The target was a MIP18 family-like domain-containing protein from Thermococci, possibly a single domain of it, with the sequence: MGRREILELLKSVKNPFTDMDIVSEGLVTKVEVDEVENKVRIYVAFARHTPPHPFVMAVNWPLQAKIVRDMVKVLEDKVGYLEILDDTTLQRYYPLNDEE

The starting binder was a nanobody (VHH) of 116 residues: QLQLVESGGGLVQAGGSLRLSCTASGSTAAMGWFRQGPGKEREFVAVILVRWDLLYYVDSVKGRFTISRDNAKNTLYLQMNSLKSEDTAVYYCAALPISDLEYEYWGKGTRVTVSS

Structure prediction before any mutation:
């Protein structure tokens, strides 16, 4: 699956604050595709838009978790491997390792 | 400048209930509650994202506290049931105005005391 098709699927994911899709408003800032390995890495502008104020953080953390979950829902059955990273801190939002 | 006015605090016995209110002077994108207990840091309690009615609670209050909103009056409520002594705190209303999602406003707080 190519970069263009991934971006088109991501346009179905909306930001509840702005009521805009995450691609059009610029939350998705980079998509890396390895078609040989069927791997996709997506970069999102979460941290640089979340100043460290207590209520801003309390609102944005559950919002960002919802956006990530919605991104995974539209992509997980269409790519072999998916990572979602912050475009500034490189914090990984997906997958979250839950080793038993 | 967004102004927030809390009310509904008071003294209540353990197991009792209180309802807090917070009225905002303008439209908000999110509203929520924090609390600060004696000798403790301020902690998150609950939030509502107004457009989508998306709710989130701290684990310690789930099933006991309910956040809700009267959209017509820009008024946020916190229904607190099955109150415990550890719920004793000053409860602060917070909001993000619809015009600036990165600038937060706070009320002056309302005191809740739960006696055992």
């Amino acid at each position: 699956m190519g970069r263009r098709e991934i971006l088109e699927l991501l346009k179905s994911v909306k930001n509840p604050f702005t009521d805009m899709d995450i691609v059009s408003e610029g939350l998705v800032t980079k998509v890396e595709v390895d078609e040989v390995e069927n791997k996709v890495r997506i970069y999102v502008a979460f941290a640089r838009h979340t100043p460290p104020h207590p209520f801003v953080m309390a609102v944005n953390w559950p919002l960002q978790a919802k956006i990530v979950r919605d991104m995974v829902k539209v992509l997980e059955d269409k790519v072999g491997y998916l990572e979602i990273l912050d475009d500034t801190t490189l914090q990984r939002y997906y997958p979250l390792n839950d080793e038993e | 400048q967004l102004q927030l006015v809390e009310s509904g605090g008071g003294l209540v016995q353990a197991g009792g209930s209180l309802r807090l209110s917070c009225t905002a002077s303008g439209s908000t994108a999110a509203m929520g509650w924090f609390r600060q207990g004696p000798g403790k840091e301020r902690e998150f309690v609950a939030v509502i994202l107004v457009r989508w009615d998306l709710l989130y609670y701290v684990d310690s209050v789930k099933g006991r506290f309910t956040i809700s909103r009267d959209n017509a009056k820009n008024t946020l409520y916190l229904q607190m049931n099955s109150l415990k002594s550890e719920d004793t705190a000053v409860y602060y209303c917070a909001a993000l105005p619809i015009s600036d999602l990165e600038y937060e406003y706070w009320g002056k707080g309302t005191r809740v005391t739960v006696s055992s």

The site on the target combined helical residues (P54, F55, V56, A58, V59, P62, L63 and K66) with loop residues between K14 and D19 and between R48 and H53. Much of this surface was hydrophobic, including the aromatic rings of F17 and F55. Residues are numbered sequentially along each chain, not by an antibody scheme.

Each variant carried one replacement and was compared with the template, the best design up to that point. All structures and effects on binding were computed rather than measured, and they may be mistaken.

## Variant 1: A95K

The replacement A95K was predicted to weaken binding greatly. Binder A95, at the base of the third complementarity-determining region (CDR3), only grazed target F55, and the lysine variant could not be placed reliably on the target. So slight a contact did not explain the loss, although a long, charged side chain may have disturbed the base of the loop.

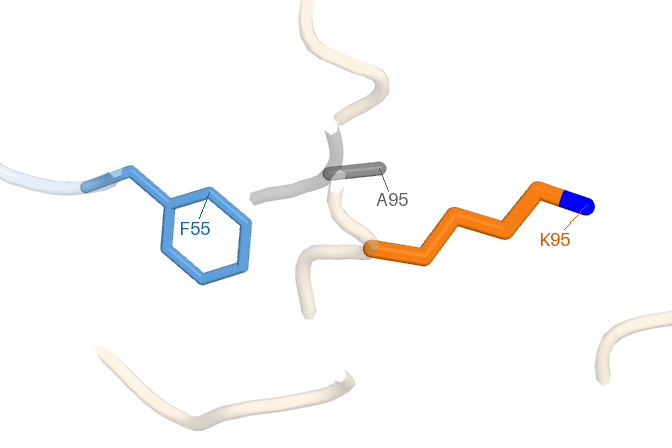
A95K beside target F55, with the old side chain in gray, the new one in orange and the target residue in blue. In every panel, a dashed line is a polar contact in that particular model; the discussion ignores those that don't recur across predictions.

## Variant 2: L101D

With L101D, the modelled interaction became weaker. The CDR3 leucine had rested against target F17, whereas the aspartate variant gave no dependable complex. A short, charged side chain was probably a poor partner for the aromatic ring, since a carboxylate is costly to remove from water.

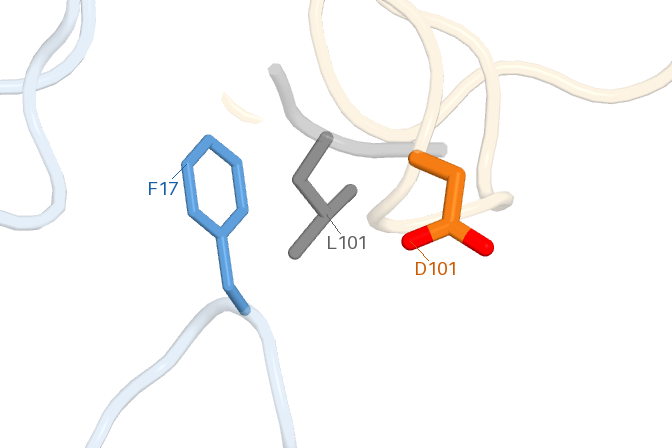
L101D and target F17, with the variant laid onto the template's pose.

## Variant 3: A29V

A29V was predicted to be deleterious. Binder A29, in CDR1, also lay against target F17, and with valine the binding geometry became uncertain. Both side chains are nonpolar, so the likelier difficulty was the bulk or branching of valine.

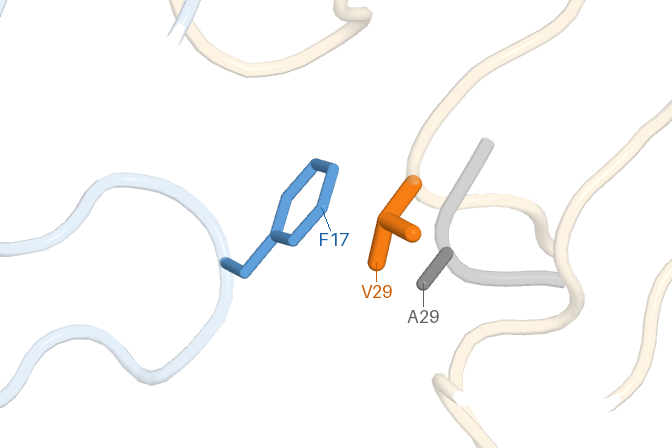
A29V shown with target F17.

## Variant 4: E104Y

The E104Y variant was predicted to bind far worse. In the template, this CDR3 glutamate touched target H53 and F55 and formed hydrogen bonds to the backbone of F55 and V56. No reliable arrangement emerged with tyrosine. A carboxylate is well suited to accepting hydrogen bonds from backbone amides near the start of a helix, a role that a bulky phenol presumably could not fill.

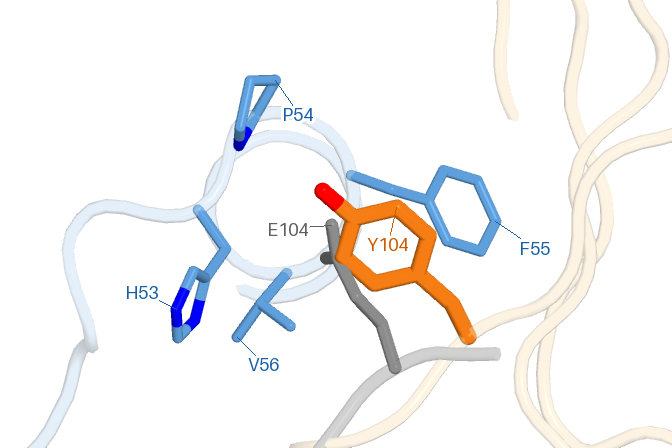
E104Y with target H53, P54, F55 and V56.

## Variant 5: A94W

A94W was predicted to impair binding severely. The methyl group of binder A94, at the entrance to CDR3, sat directly against target F55. The tryptophan variant had no well-defined position on the target, plausibly because its indole claimed the space that F55 needed.

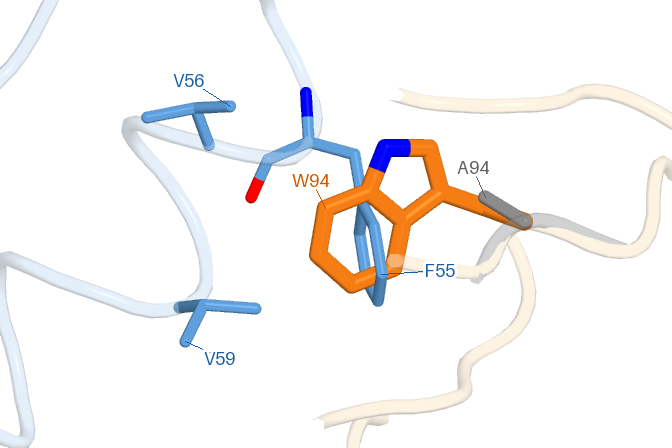
A94W superimposed on the template's pose, with target F55, V56 and V59.

## Variant 6: L96Q

The modelled interaction became much weaker with L96Q. Binder L96, in CDR3, had covered target F55 and V59, and no trustworthy complex was obtained with glutamine. The two side chains are similar in size, which suggested that the trouble lay in bringing a polar amide to a hydrophobic patch. The starting design remained the template.

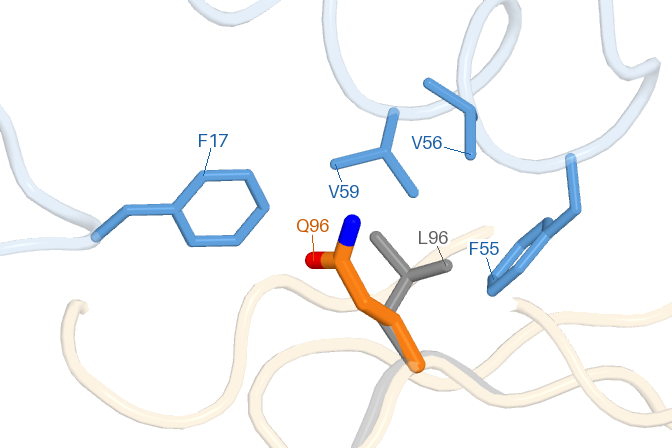
L96Q laid onto the template's pose, with target F17, F55, V56 and V59.

## Variant 7: L49I

L49I was predicted to strengthen binding. At this CDR2 position, isoleucine touched target F17, V59 and L63, just as leucine had. Nearby, binder R51 gained a contact with target T18, and binder W52 traded its hydrogen bond to the backbone of target P16 for one to D19. Moving the side-chain branch closer to the backbone may have adjusted the fit of the loop while preserving its hydrophobic character. This variant became the template.

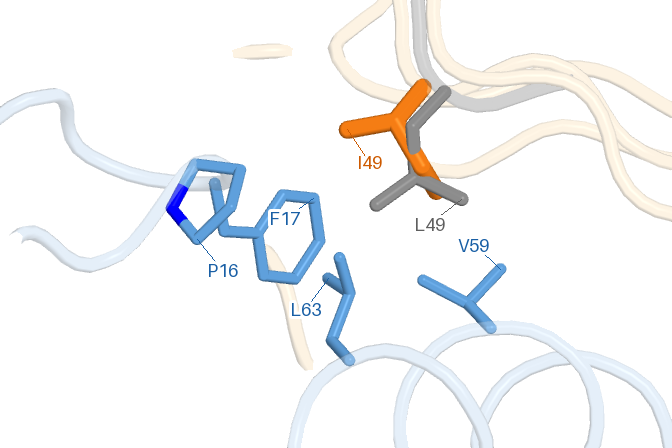
L49I among target P16, F17, V59 and L63.

## Variant 8: G32Y

G32Y was predicted to be strongly deleterious. Binder G32, on the strand following CDR1, made only marginal contact with target F55, and the tyrosine variant could not be positioned with confidence. Glycine probably mattered for the room it left, which an aromatic side chain would have filled.

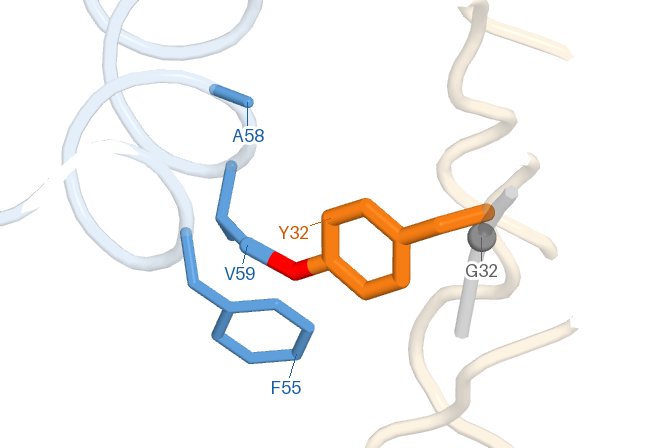
G32Y with target F55, A58 and V59.

## Variant 9: A29K

The variant carrying A29K was predicted to bind much worse. Lysine still touched target F17, but binder I49 no longer did. Binder R51 exchanged its contact with target T18 for a salt bridge to D19, and binder E102 lost a hydrogen bond to target H49. New interactions of binder W52 with the target P16 backbone and binder E104 with target P54 evidently did not compensate. Together with A29V, this suggested that position 29 needed a small side chain.

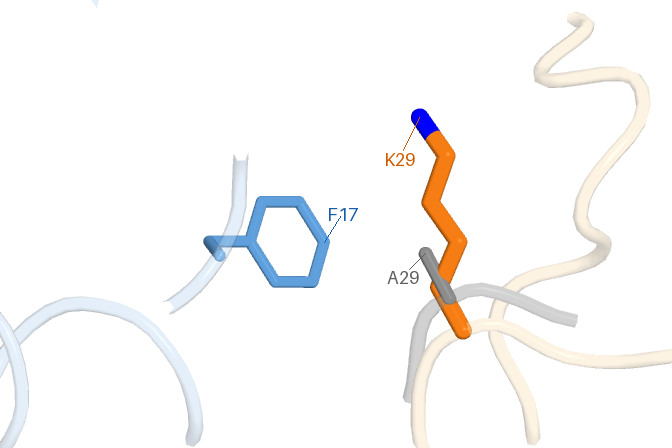
A29K next to target F17.

## Variant 10: A94I

A94I was predicted to impair binding. Isoleucine kept the contact that alanine had made with target F55, while binder R51 lost its contact with target T18. The penalty was less severe than that of tryptophan, consistent with a confined space in which larger side chains cost more.

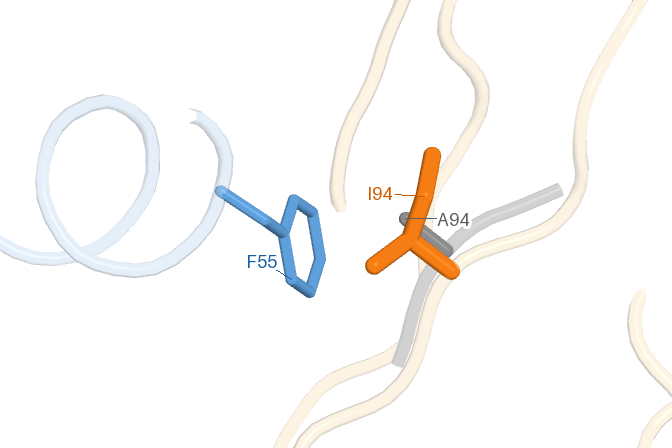
A94I beside target F55.

## Variant 11: A30V

With A30V, the modelled interaction was far weaker. In the template, this CDR1 alanine lay against target F55 and V59; with valine, no convincing binding mode was found. The fit was probably already too close to admit a branched side chain, even a hydrophobic one.

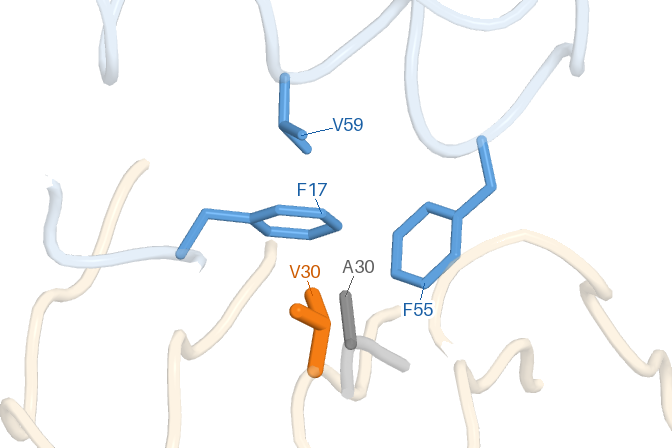
A30V with target F17, F55 and V59.

## Variant 12: W52Q

W52Q was predicted to weaken binding. The CDR2 tryptophan had spanned target K14, P16 and K66 and formed a hydrogen bond to D19. Glutamine reached only P16, touching it and hydrogen bonding to its backbone. Elsewhere, binder R51, L54 and L96 lost contact with target T18, K66 and F17, respectively, although L96 gained target V56. The broad indole apparently bridged the target's loop and helix in a way that a smaller amide could not.

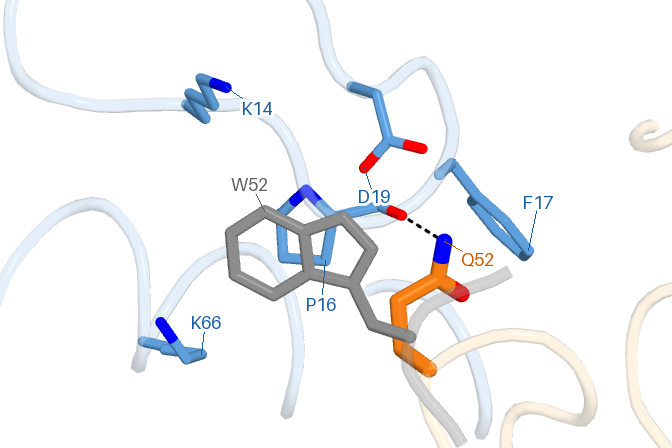
W52Q with target K14, P16, F17, D19 and K66.

## Variant 13: E104Y

Repeated on the template containing L49I, E104Y was again predicted to be highly deleterious. Glutamate had still been touching target H53 and F55 and bonding to the backbone of F55 and V56, and the tyrosine variant again lacked a reliable placement. The same result in both backgrounds supported the view that these hydrogen bonds helped anchor CDR3.

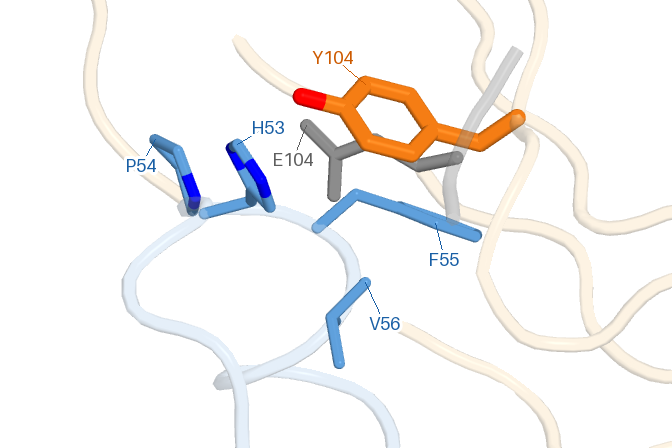
E104Y alongside target H53, P54, F55 and V56.

## Variant 14: A94F

The A94F variant was predicted to bind far worse. Alanine had fitted against target F55, but phenylalanine left the structure of the complex uncertain. Aromatic rings can pack favorably together if there is room for both. The results with tryptophan, isoleucine and phenylalanine all implied that there was little to spare here.

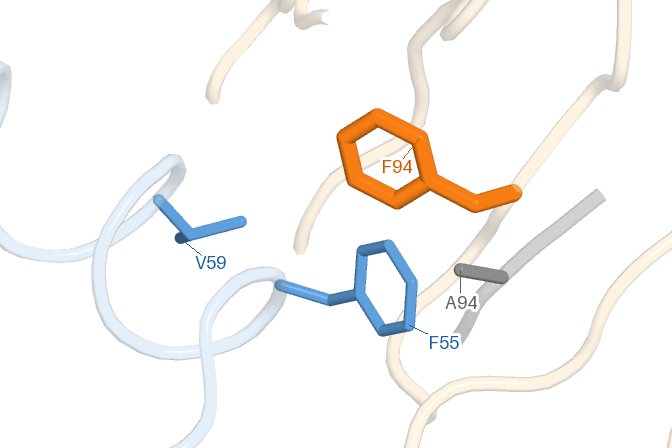
A94F with target F55 and V59.

## Variant 15: I49N

I49N made the modelled interaction much weaker. Binder I49 had sat among target F17, V59 and L63, and the asparagine variant yielded no dependable model of binding. These nonpolar side chains offered an amide no hydrogen bonds, which probably explained why leucine and isoleucine suited the position and asparagine did not.

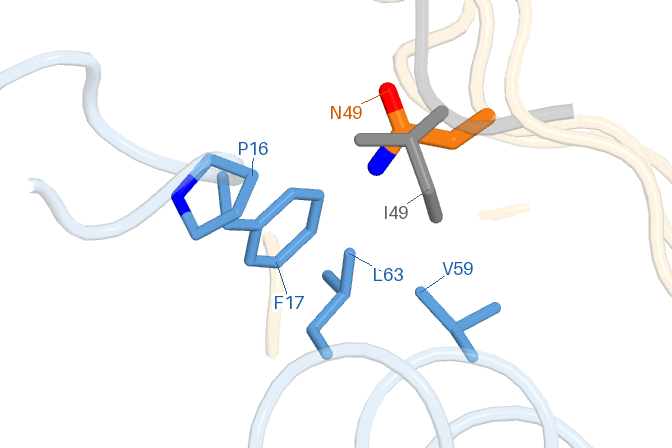
I49N with target P16, F17, V59 and L63.

## Variant 16: V47L

V47L was predicted to improve binding. Valine, on the strand leading into CDR2, had touched only target F55, whereas leucine also reached A58 and V59. Binder F44 lost its own contact with target A58. The longer side chain seemed to fill available space along the helix, outweighing that loss. The replacement joined L49I in the template.

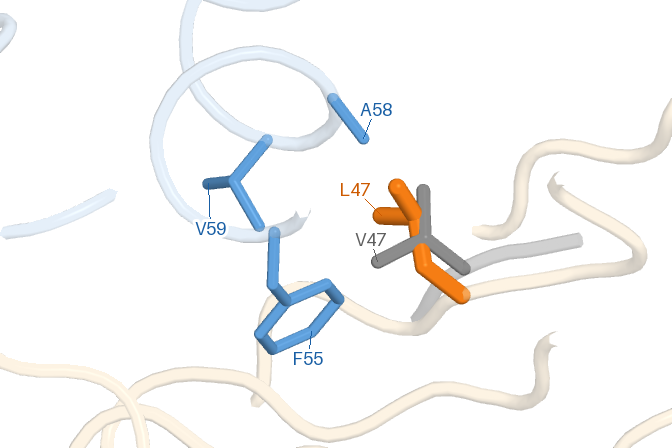
V47L with target F55, A58 and V59.

## Variant 17: L96I

The modelled interaction became stronger with L96I. Isoleucine retained the contacts of leucine with target F17, F55 and V59 and added V56, while binder W106 came into contact with target F55. Unlike glutamine, isoleucine kept the position nonpolar, and its different branching probably matched the surface more closely. It was carried forward with V47L and L49I.

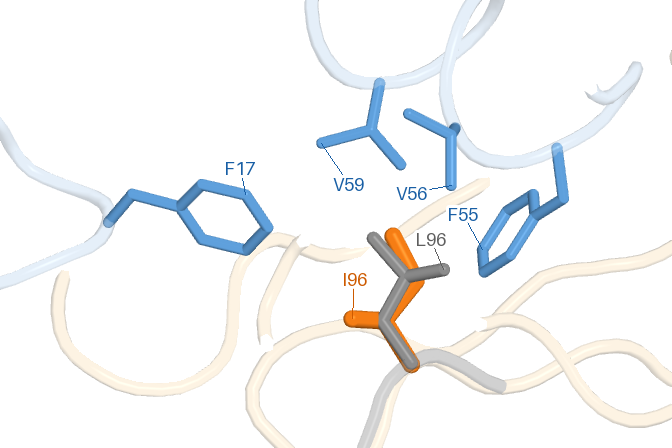
L96I among target F17, F55, V56 and V59.

## Variant 18: A95W

A95W was predicted to be deleterious. Despite its size, tryptophan only brushed target F55, as alanine had, so the contacts did not account for the result. Because lysine had also been unfavorable here, a small residue may have been important to the shape of CDR3 itself.

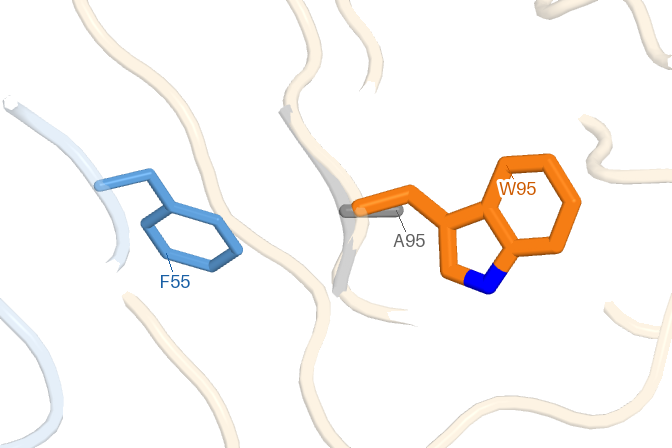
A95W shown with target F55.

## Variant 19: Y56M

The Y56M variant was predicted to bind worse. At this position just beyond CDR2, methionine preserved the contact of tyrosine with target P62. However, binder W52 lost its contact with target K66, and binder W106 lost its contact with target F55. A flat aromatic ring often packs well against proline, and flexible methionine may have held the binder less firmly in place. The template kept its tyrosine.

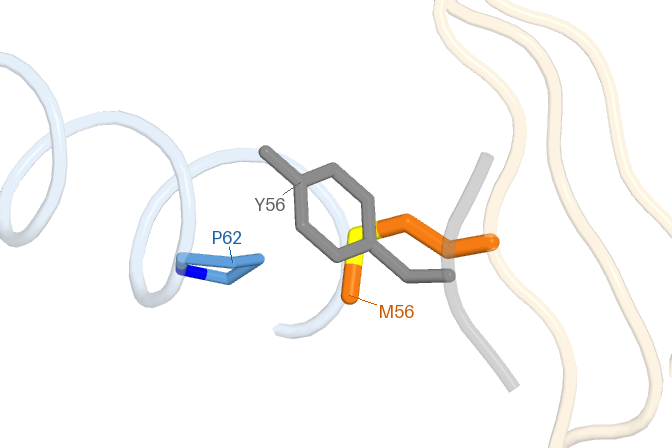
Y56M beside target P62.

## The final design

The best design overall was V47L/L49I/L96I, which was predicted to bind far better than the starting nanobody and had a confidently modelled interface. Its sequence was: QLQLVESGGGLVQAGGSLRLSCTASGSTAAMGWFRQGPGKEREFVALIIVRWDLLYYVDSVKGRFTISRDNAKNTLYLQMNSLKSEDTAVYYCAAIPISDLEYEYWGKGTRVTVSS

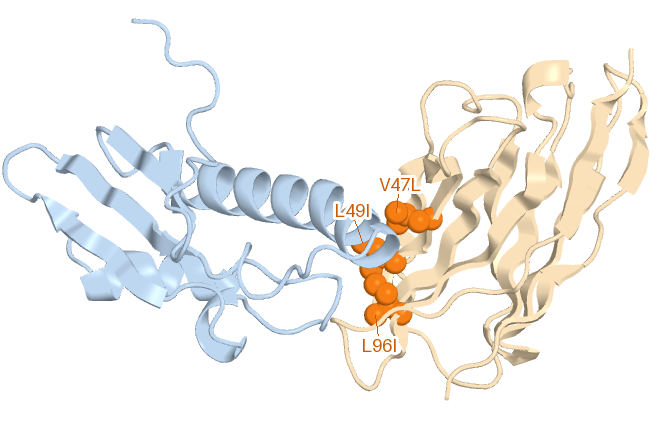
The whole final complex, with the target in pale blue, the binder in pale orange and the side chains that differ from the start as orange spheres.

The predictions favored a closely fitted hydrophobic surface around target F17, F55 and V59. Binder positions 47, 49 and 96 supplied much of it and did best with medium-sized aliphatic side chains: leucine at 47 and isoleucine at 49 and 96. Binder L101 added further cover for target F17. Among these larger residues, small ones were preferred at binder A29, A30, G32, A94 and A95, probably because they left room for the target's rings or preserved the shape of the binder's loops.

Around this core, the models favored tryptophan at binder position 52, reaching target K14, P16, D19 and K66, and tyrosine at binder position 56, against target P62. They also favored glutamate at binder position 104, hydrogen bonded to the backbone of target F55 and V56. The changes to avoid, according to the predictions, were polar or charged side chains at binder positions 49, 96 and 101, added bulk at the small positions, loss of the aromatic rings at 52 and 56, and an aromatic ring in place of the carboxylate at 104.